Mutating an antibody Fv against a phosphopantetheine attachment site

The starting design is an antibody Fv whose heavy chain faces mainly acidic loops and whose light chain lies mainly against helices of the target, a phosphopantetheine attachment site from Streptosporangiales. All structures and binding effects described here are computed, and none is measured.

Target: MPEPATGVFTLEDLRSMLRVDDADELTESTVDKEFEYLGYDSLAKYELISQLVRRHGIQISEETMVHLHTPRQAIDHINSLLAAASDNAVRS

Starting design: VH: EVQLQQSGADLVKPGASVKLSCTASGFGNRNFAIHWVKQRPEQGLEWIGRIAMRLGKTKYDPKFQGKATITTDTSSNTAYLQLSSLTSEDTAVYYCASVWGRYSRYFLYWGQGTSVTVSS VL: DIQMTQSPASLSASVGETVTITCRASGNIESYLAWYQQKQGKSPQLLVYSASILADGVPSRFSGSGSGTQYSLKINSLQPEDFGSYYCQHYQSLPLTFGGGTKLEIK

Co-folded model of the target and the binder:
Amino acid sequence: MPEPATGVFTLEDLRSMLRVDDADELTESTVDKEFEYLGYDSLAKYELISQLVRRHGIQISEETMVHLHTPRQAIDHINSLLAAASDNAVRS
Amino acid sequence: EVQLQQSGADLVKPGASVKLSCTASGFGNRNFAIHWVKQRPEQGLEWIGRIAMRLGKTKYDPKFQGKATITTDTSSNTAYLQLSSLTSEDTAVYYCASVWGRYSRYFLYWGQGTSVTVSS
Amino acid sequence: DIQMTQSPASLSASVGETVTITCRASGNIESYLAWYQQKQGKSPQLLVYSASILADGVPSRFSGSGSGTQYSLKINSLQPEDFGSYYCQHYQSLPLTFGGGTKLEIK
Repeated sequence: MPEPATGVFTLEDLRSMLRVDDADELTESTVDKEFEYLGYDSLAKYELISQLVRRHGIQISEETMVHLHTPRQAIDHINSLLAAASDNAVRS
Repeated sequence: EVQLQQSGADLVKPGASVKLSCTASGFGNRNFAIHWVKQRPEQGLEWIGRIAMRLGKTKYDPKFQGKATITTDTSSNTAYLQLSSLTSEDTAVYYCASVWGRYSRYFLYWGQGTSVTVSS
Repeated sequence: DIQMTQSPASLSASVGETVTITCRASGNIESYLAWYQQKQGKSPQLLVYSASILADGVPSRFSGSGSGTQYSLKINSLQPEDFGSYYCQHYQSLPLTFGGGTKLEIK
């Protein structure tokens, strides 16, 4: 069975993980607004962390997540972790 | 701290309409949605739909299209569920429910439920 | 639409026993699953979300597990206050759907 392609984590991936179903929610125009302003709280962050482990095998500690204040910051951090994981796999 | 207060029980005749209310408090300035859930006697729970309170945008389970209409009064943080053309199948307890924000689809906060009885 | 099949429909157990309630989804729900407890005459209360995360204040004797299409709620060391009905609910997609419920009676 083919493995899903490794790639850049996108805003659409974030929307999918958080089950956003309204086209006007969590969009390019709001990607730099704080999670708290957008209505996210600790329940949503715990769910995001859990889904990242399940889907990508990456871990973000709760302490680190506290410092990721916006969707863009979270996306950028996730992408840095994916890049690091890909580099390690290639080197082996 | 978050509370959802529902309107009182209703006894109605077949063919009539009823309008239930759910008033939310404790959300502050955050965006939220109110969901409506039906529970018939000795049956499970059915999701009817939801309204994004400040935007007024609705989503429904297709099987409730034409039966249920969800509206809001943002000045009082109140959501309404109107049920039309009532039949005995509409006899149920109706709950409003919510969670922090509008991105999650499970329910941390529940109203106390409103019993609707449809009888001749 | 994704349908949830919950079993058993009813269950009797003694205080101190361990019980397991299961839900099967008709499609992969990717751990977007919640469990609720409903005591007679009361509103449902959230126990578990994201398949395995306990809601605040829920005793650690409750645990959720599973992935894909198969999920379970386990209650260790049953207490008298645990009787009532239990429901699973997926939230992978709309419409949201619930399992048929499990009525837990404690002897």

Numbering runs sequentially along each chain. Binder residues are marked heavy or light, and unmarked residues are the target's. Heavy Arg50 and heavy Arg105 pair with Asp21, while heavy Trp100 rests against Asp41. Light Tyr32 and light Tyr91 meet Glu47, and light Glu30 pairs with Arg55. Each step mutates the best design so far, the incumbent.

Step 1 combines heavy K57Y and R102K. Heavy Lys57 forms a salt bridge with Asp24, and heavy Arg102 grazes Glu25. Here the mutations lower predicted binding. The tyrosine lies along the acidic loop and hydrogen-bonds to Asp24, and the new lysine pairs with Asp22 and Glu25. Losing the Asp24 salt bridge may matter, but the added contacts leave the decline unexplained.

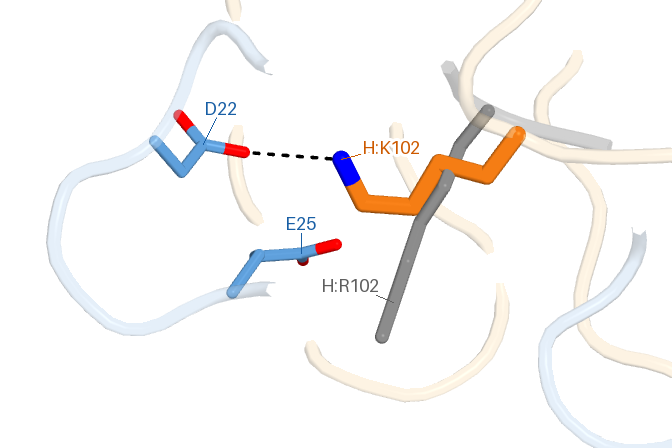
Heavy R102K beside Asp22 and Glu25, with the old side chain gray, the new one orange and target residues blue. Dashes in these pictures mark polar contacts in a single prediction; the text follows the consensus of the predictions, so the two can differ.

Step 2 makes heavy N31R and R102A and light Q92D. Heavy Asn31 has no stable contact, heavy Arg102 skims Glu25, and the light Gln92 backbone hydrogen-bonds to Arg19. In predicted binding this is an improvement, and the variant becomes the incumbent. Heavy Arg31 pairs with Glu25 and touches Leu38, heavy Ala102 brushes Gly39, and light Asp92 adds a salt bridge to Arg19. Better charge matching is a plausible cause, though no single mutation can be credited.

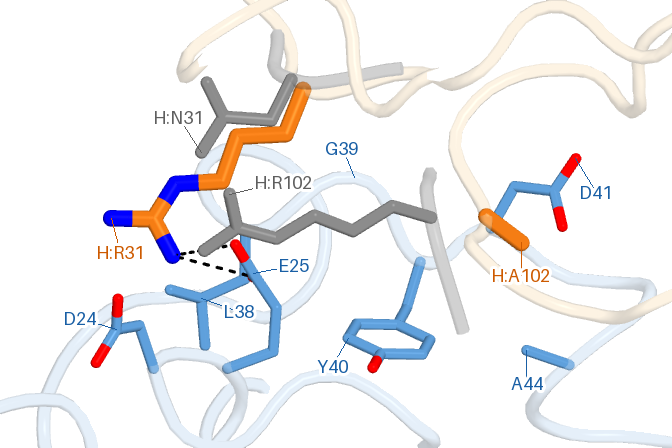
Heavy R102A and N31R near Glu25, Leu38 and Gly39, with the old binder superimposed on the new pose.

Step 3 introduces heavy G101S and A102F and light Y32Q. Both heavy residues graze Gly39. Light Tyr32 nestles among Met17, Arg19, Glu47 and Gln51, hydrogen-bonding to the Met17 backbone and Arg55. The variant is predicted to bind far worse. It has no reliable pose, so the loss of the aromatic ring and crowding in the heavy loop are only possible explanations.

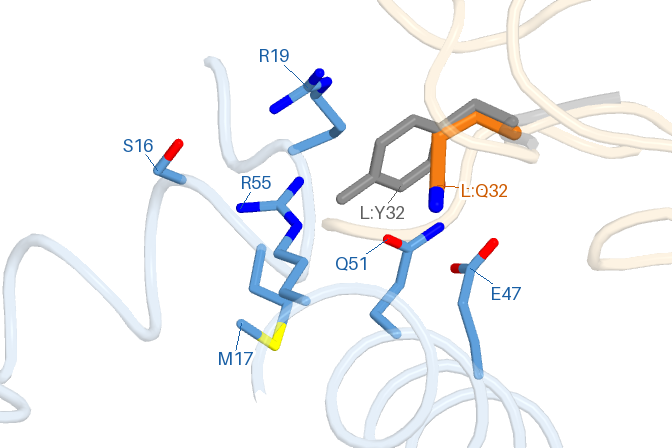
Light Y32Q near Met17, Arg19, Glu47 and Gln51, with the variant superimposed on the earlier pose.

Step 4 makes heavy R30H and A102H, replacing an arginine paired with Glu36 and the alanine beside Gly39. Predicted binding is about level with the incumbent, which stays. Heavy His30 hydrogen-bonds to the Glu36 backbone and heavy His102 reaches Tyr40 and Ala44, while heavy Trp100 leaves Asp41 and heavy Tyr106 leaves Leu43. Gains and losses may cancel.

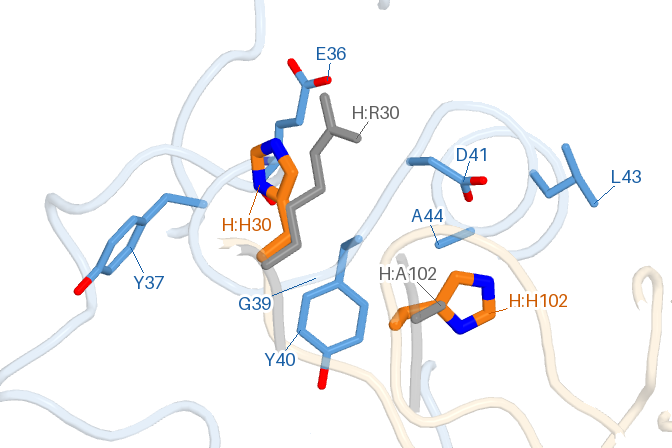
Heavy A102H and R30H with Glu36, Tyr40 and Ala44.

Step 5 pairs heavy R105M with light D92L. Heavy Arg105 forms a salt bridge with Asp21 and hydrogen-bonds to the Arg19 backbone, and light Asp92 pairs with the Arg19 side chain. These mutations make the Fv bind far worse in the model. The methionine merely touches Arg19, the leucine keeps only the backbone hydrogen bond, and light Glu30 also loses its salt bridge to Arg19. Hydrophobic side chains probably cannot replace charge pairing here.

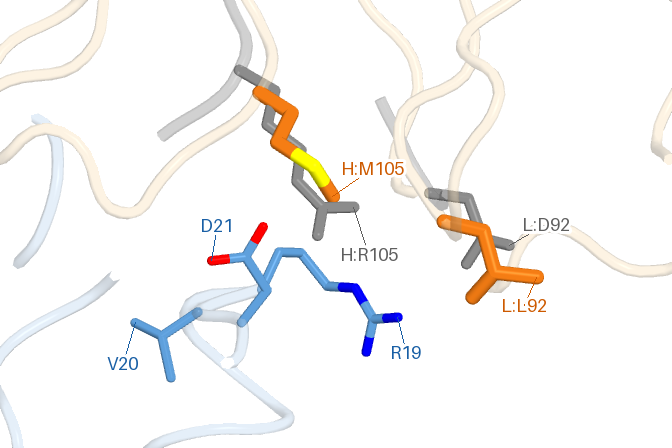
Heavy R105M and light D92L beside Arg19, Val20 and Asp21.

Step 6 combines heavy R105T, at the same arginine, with light S50R, at a serine that touches Glu47 and hydrogen-bonds to Arg54. Here computed binding falls sharply. No dependable pose emerges. Threonine cannot form the Asp21 salt bridge and the new arginine may repel Arg54, so either could be responsible.

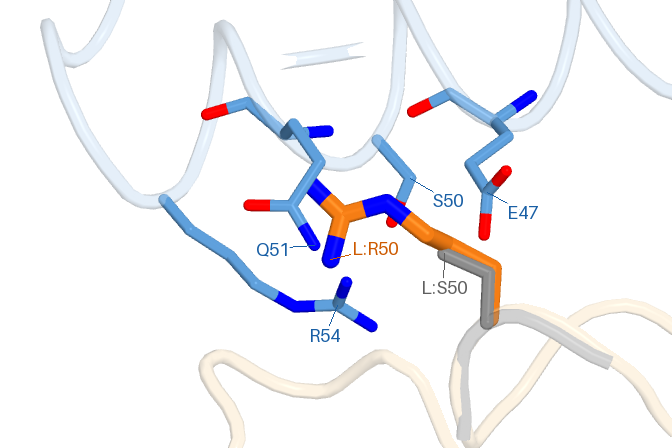
Light S50R near the target's Glu47, Ser50, Gln51 and Arg54, with the variant superimposed on the earlier pose.

Step 7 makes light S31E and Y32W. The serine rests against Arg54, and the tyrosine occupies its site between Met17 and Gln51. In predicted binding this is a large setback. The glutamate touches Arg54 without forming a salt bridge. Tryptophan preserves the packing but loses the hydrogen bonds to Met17 and Arg55, and light Glu30 loses its links to Arg19 and Gln51. An aromatic ring alone appears insufficient.

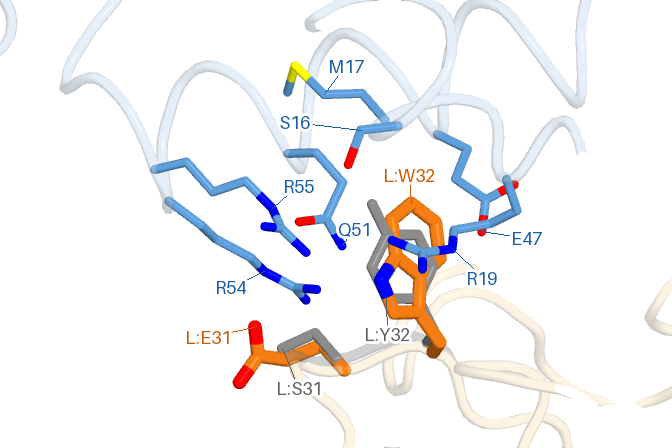
Light Y32W and S31E with Met17, Arg19, Gln51, Arg54 and Arg55.

Step 8 introduces heavy G101F and light Y32I and Y49L. Heavy Gly101 skims Gly39 and Tyr40, light Tyr32 bridges Met17 and Arg55, and framework residue light Tyr49 touches Leu43. The variant is expected to bind much more weakly. The phenylalanine settles against Gly39, Tyr40 and Ala44 and the leucine still meets Leu43, but the isoleucine reaches only Arg19. The vacated tyrosine site likely outweighs the added packing.

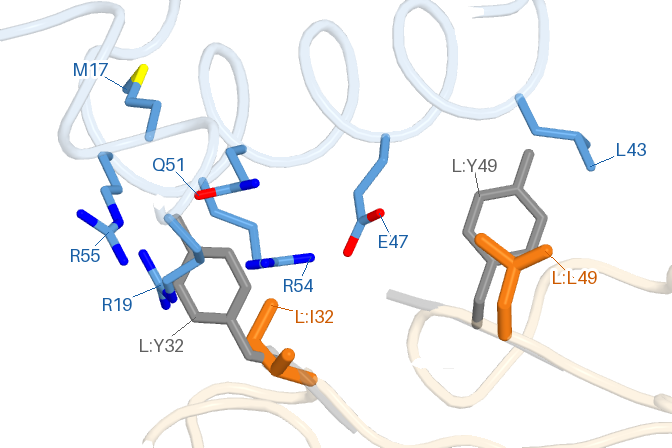
Light Y32I and Y49L with Arg19, Leu43, Glu47 and Gln51.

Step 9 makes heavy R50F and light Y32K, removing a salt bridge to Asp21 and the tyrosine that lies against Arg19 and bonds to Arg55. Predicted binding is far below the incumbent's. The pose cannot be placed with confidence. Phenylalanine offers Asp21 no charge, and a lysine between two target arginines is probably unfavorable.

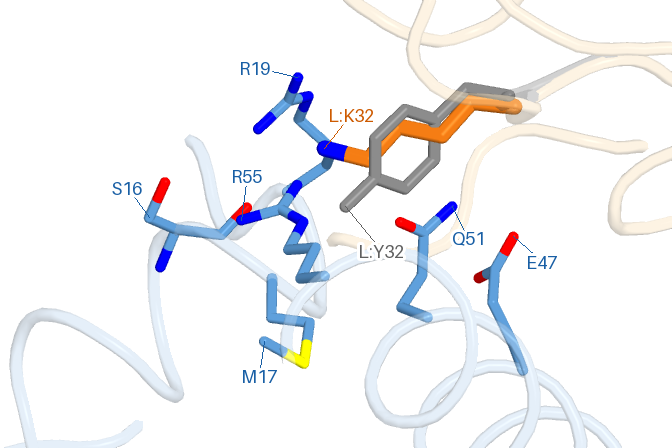
Light Y32K near Arg19, Glu47 and Arg55, with the variant superimposed on the earlier pose.

Step 10 combines heavy R54A, W100I and A102P. The old residues respectively pair with Glu25, rest against Asp41 and graze Gly39. These mutations leave modelled binding essentially unchanged, and none is kept. The alanine makes no stable contact, the isoleucine touches Gly39 and Asp41, and the proline skims Glu25 and Leu38. The lost salt bridge may be dispensable because heavy Arg31 also serves Glu25.

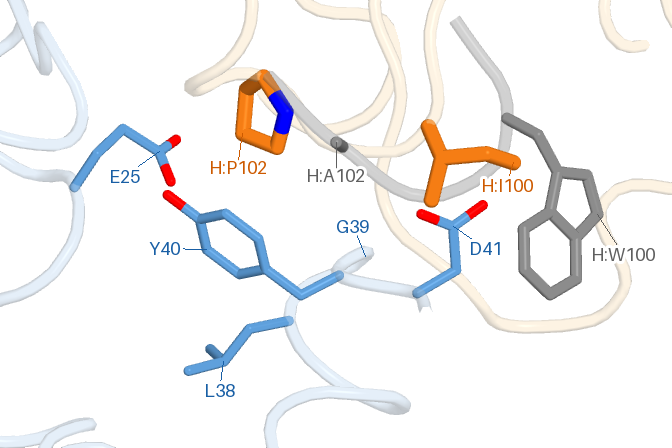
Heavy A102P and W100I near Glu25, Gly39 and Asp41, with the old binder superimposed on the new pose.

Step 11 makes heavy R31D and light L94M. Heavy Arg31 pairs with Glu25 and touches Leu38, while light Leu94 only brushes Asp21. Here predicted binding drops. The aspartate just grazes Gly39, the methionine finds no stable partner, and heavy Tyr106 leaves Leu43. Repulsion between the new aspartate and the acidic loop is a likely contributor.

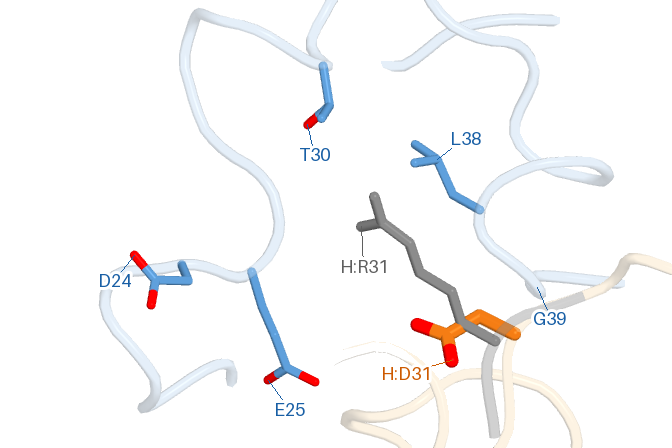
Heavy R31D near Asp24, Glu25, Leu38 and Gly39.

Step 12 makes heavy R31N, returning the arginine at Glu25 to the starting residue, and light Y49P, at the tyrosine against Leu43. In predicted binding this is neither a gain nor a loss, so the incumbent stands. The asparagine hydrogen-bonds to Glu25 and the proline still touches Leu43. A neutral donor seems adequate at heavy position 31, which hints that the gain in step 2 owes more to the other mutations.

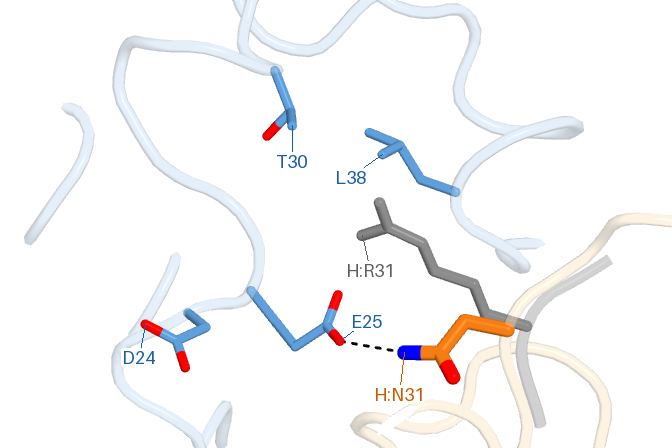
Heavy R31N near Asp24, Glu25 and Leu38.

Step 13 pairs light E30T and Y32I. The glutamate forms salt bridges with Arg19 and Arg55, both of which the tyrosine also contacts. The variant is computed to bind far worse. The threonine hydrogen-bonds to Arg19 and keeps the backbone bond to Gln51, while the isoleucine touches only Gln51. Both lose hold of Arg55, and either loss could contribute.

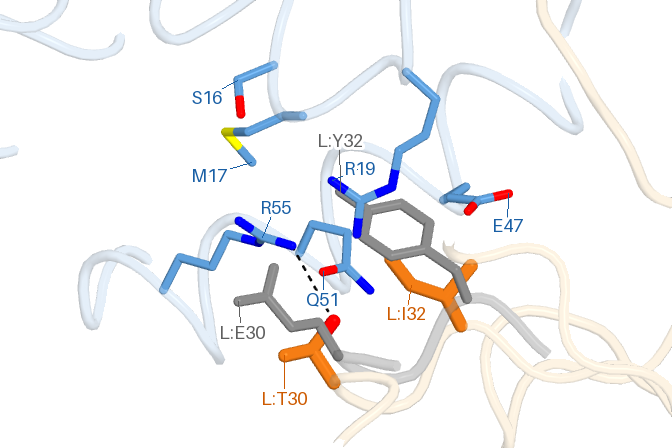
Light Y32I and E30T with Arg19, Gln51 and Arg55.

Step 14 makes heavy Y103T and Y106E. The first tyrosine lies against Glu25 and Tyr40, the second against Leu43. Predicted binding is up, and the variant becomes the incumbent. Heavy Thr103 fits against Asp21, Ala23 and Asp24, hydrogen-bonding to Asp24 and the Asp21 backbone. Heavy Glu106 still touches Leu43 but sits near the like-charged Glu47. The threonine's close polar fit is the likelier source of the gain, although it is not tested alone.

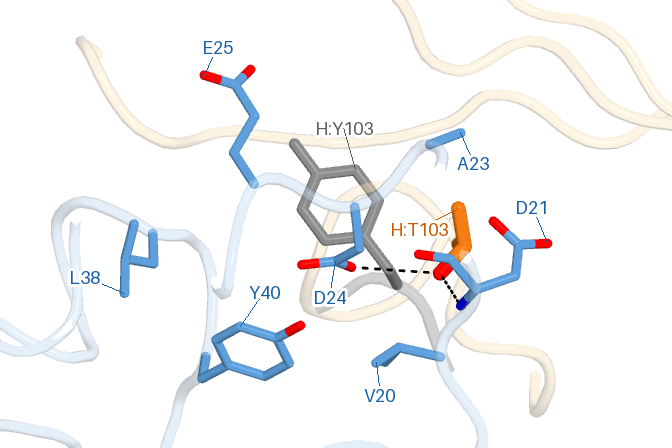
Heavy Y103T with Asp21, Ala23, Asp24, Glu25 and Tyr40.

Step 15 combines heavy S104T and light Y32W. The serine grazes Leu18 and Tyr40, and the tyrosine still bonds to Met17 and Arg55. These mutations make predicted binding much weaker. The threonine only skims Arg19 and Asp21, and tryptophan again keeps the packing without the hydrogen bonds. Light Glu30 and heavy Arg105 also lose links to Arg19. The resemblance to step 7 points to the tyrosine replacement.

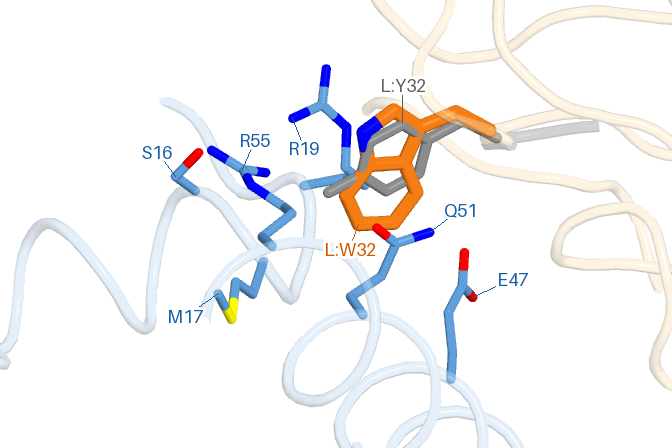
Light Y32W with Met17, Arg19, Glu47, Gln51 and Arg55.

The best design overall is the step 14 variant, carrying heavy N31R, R102A, Y103T and Y106E and light Q92D. It is predicted to bind far better than the start, with a moderately confident interface.

Final design: VH: EVQLQQSGADLVKPGASVKLSCTASGFGNRRFAIHWVKQRPEQGLEWIGRIAMRLGKTKYDPKFQGKATITTDTSSNTAYLQLSSLTSEDTAVYYCASVWGATSREFLYWGQGTSVTVSS VL: DIQMTQSPASLSASVGETVTITCRASGNIESYLAWYQQKQGKSPQLLVYSASILADGVPSRFSGSGSGTQYSLKINSLQPEDFGSYYCQHYDSLPLTFGGGTKLEIK

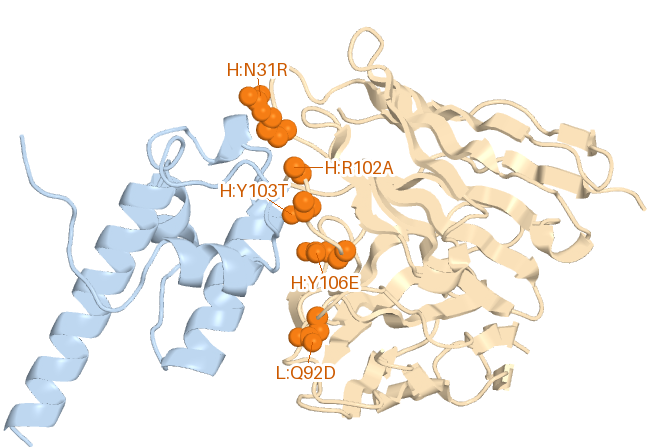
The final complex, with the target pale blue, the binder pale orange and side chains that differ from the start as orange spheres.

The predictions favor tyrosine at light position 32, where it supplies both ring packing and hydrogen bonds to Met17 and Arg55. Every variant replacing it fares far worse, though each also carries other mutations. They favor acidic residues at light 30 and 92, facing Arg19 and, for light 30, Arg55. On the heavy chain they favor arginines at 50 and 105, near Asp21 and the Arg19 backbone, a small polar threonine at 103, and arginine or asparagine at 31.

Heavy positions 30, 54, 100 and 102 and light 49 appear more tolerant. The models argue against an acid at heavy 31, against new positive charge beside the target's arginines, and against trading the charge pairs at Arg19 and Asp21 for hydrophobic bulk.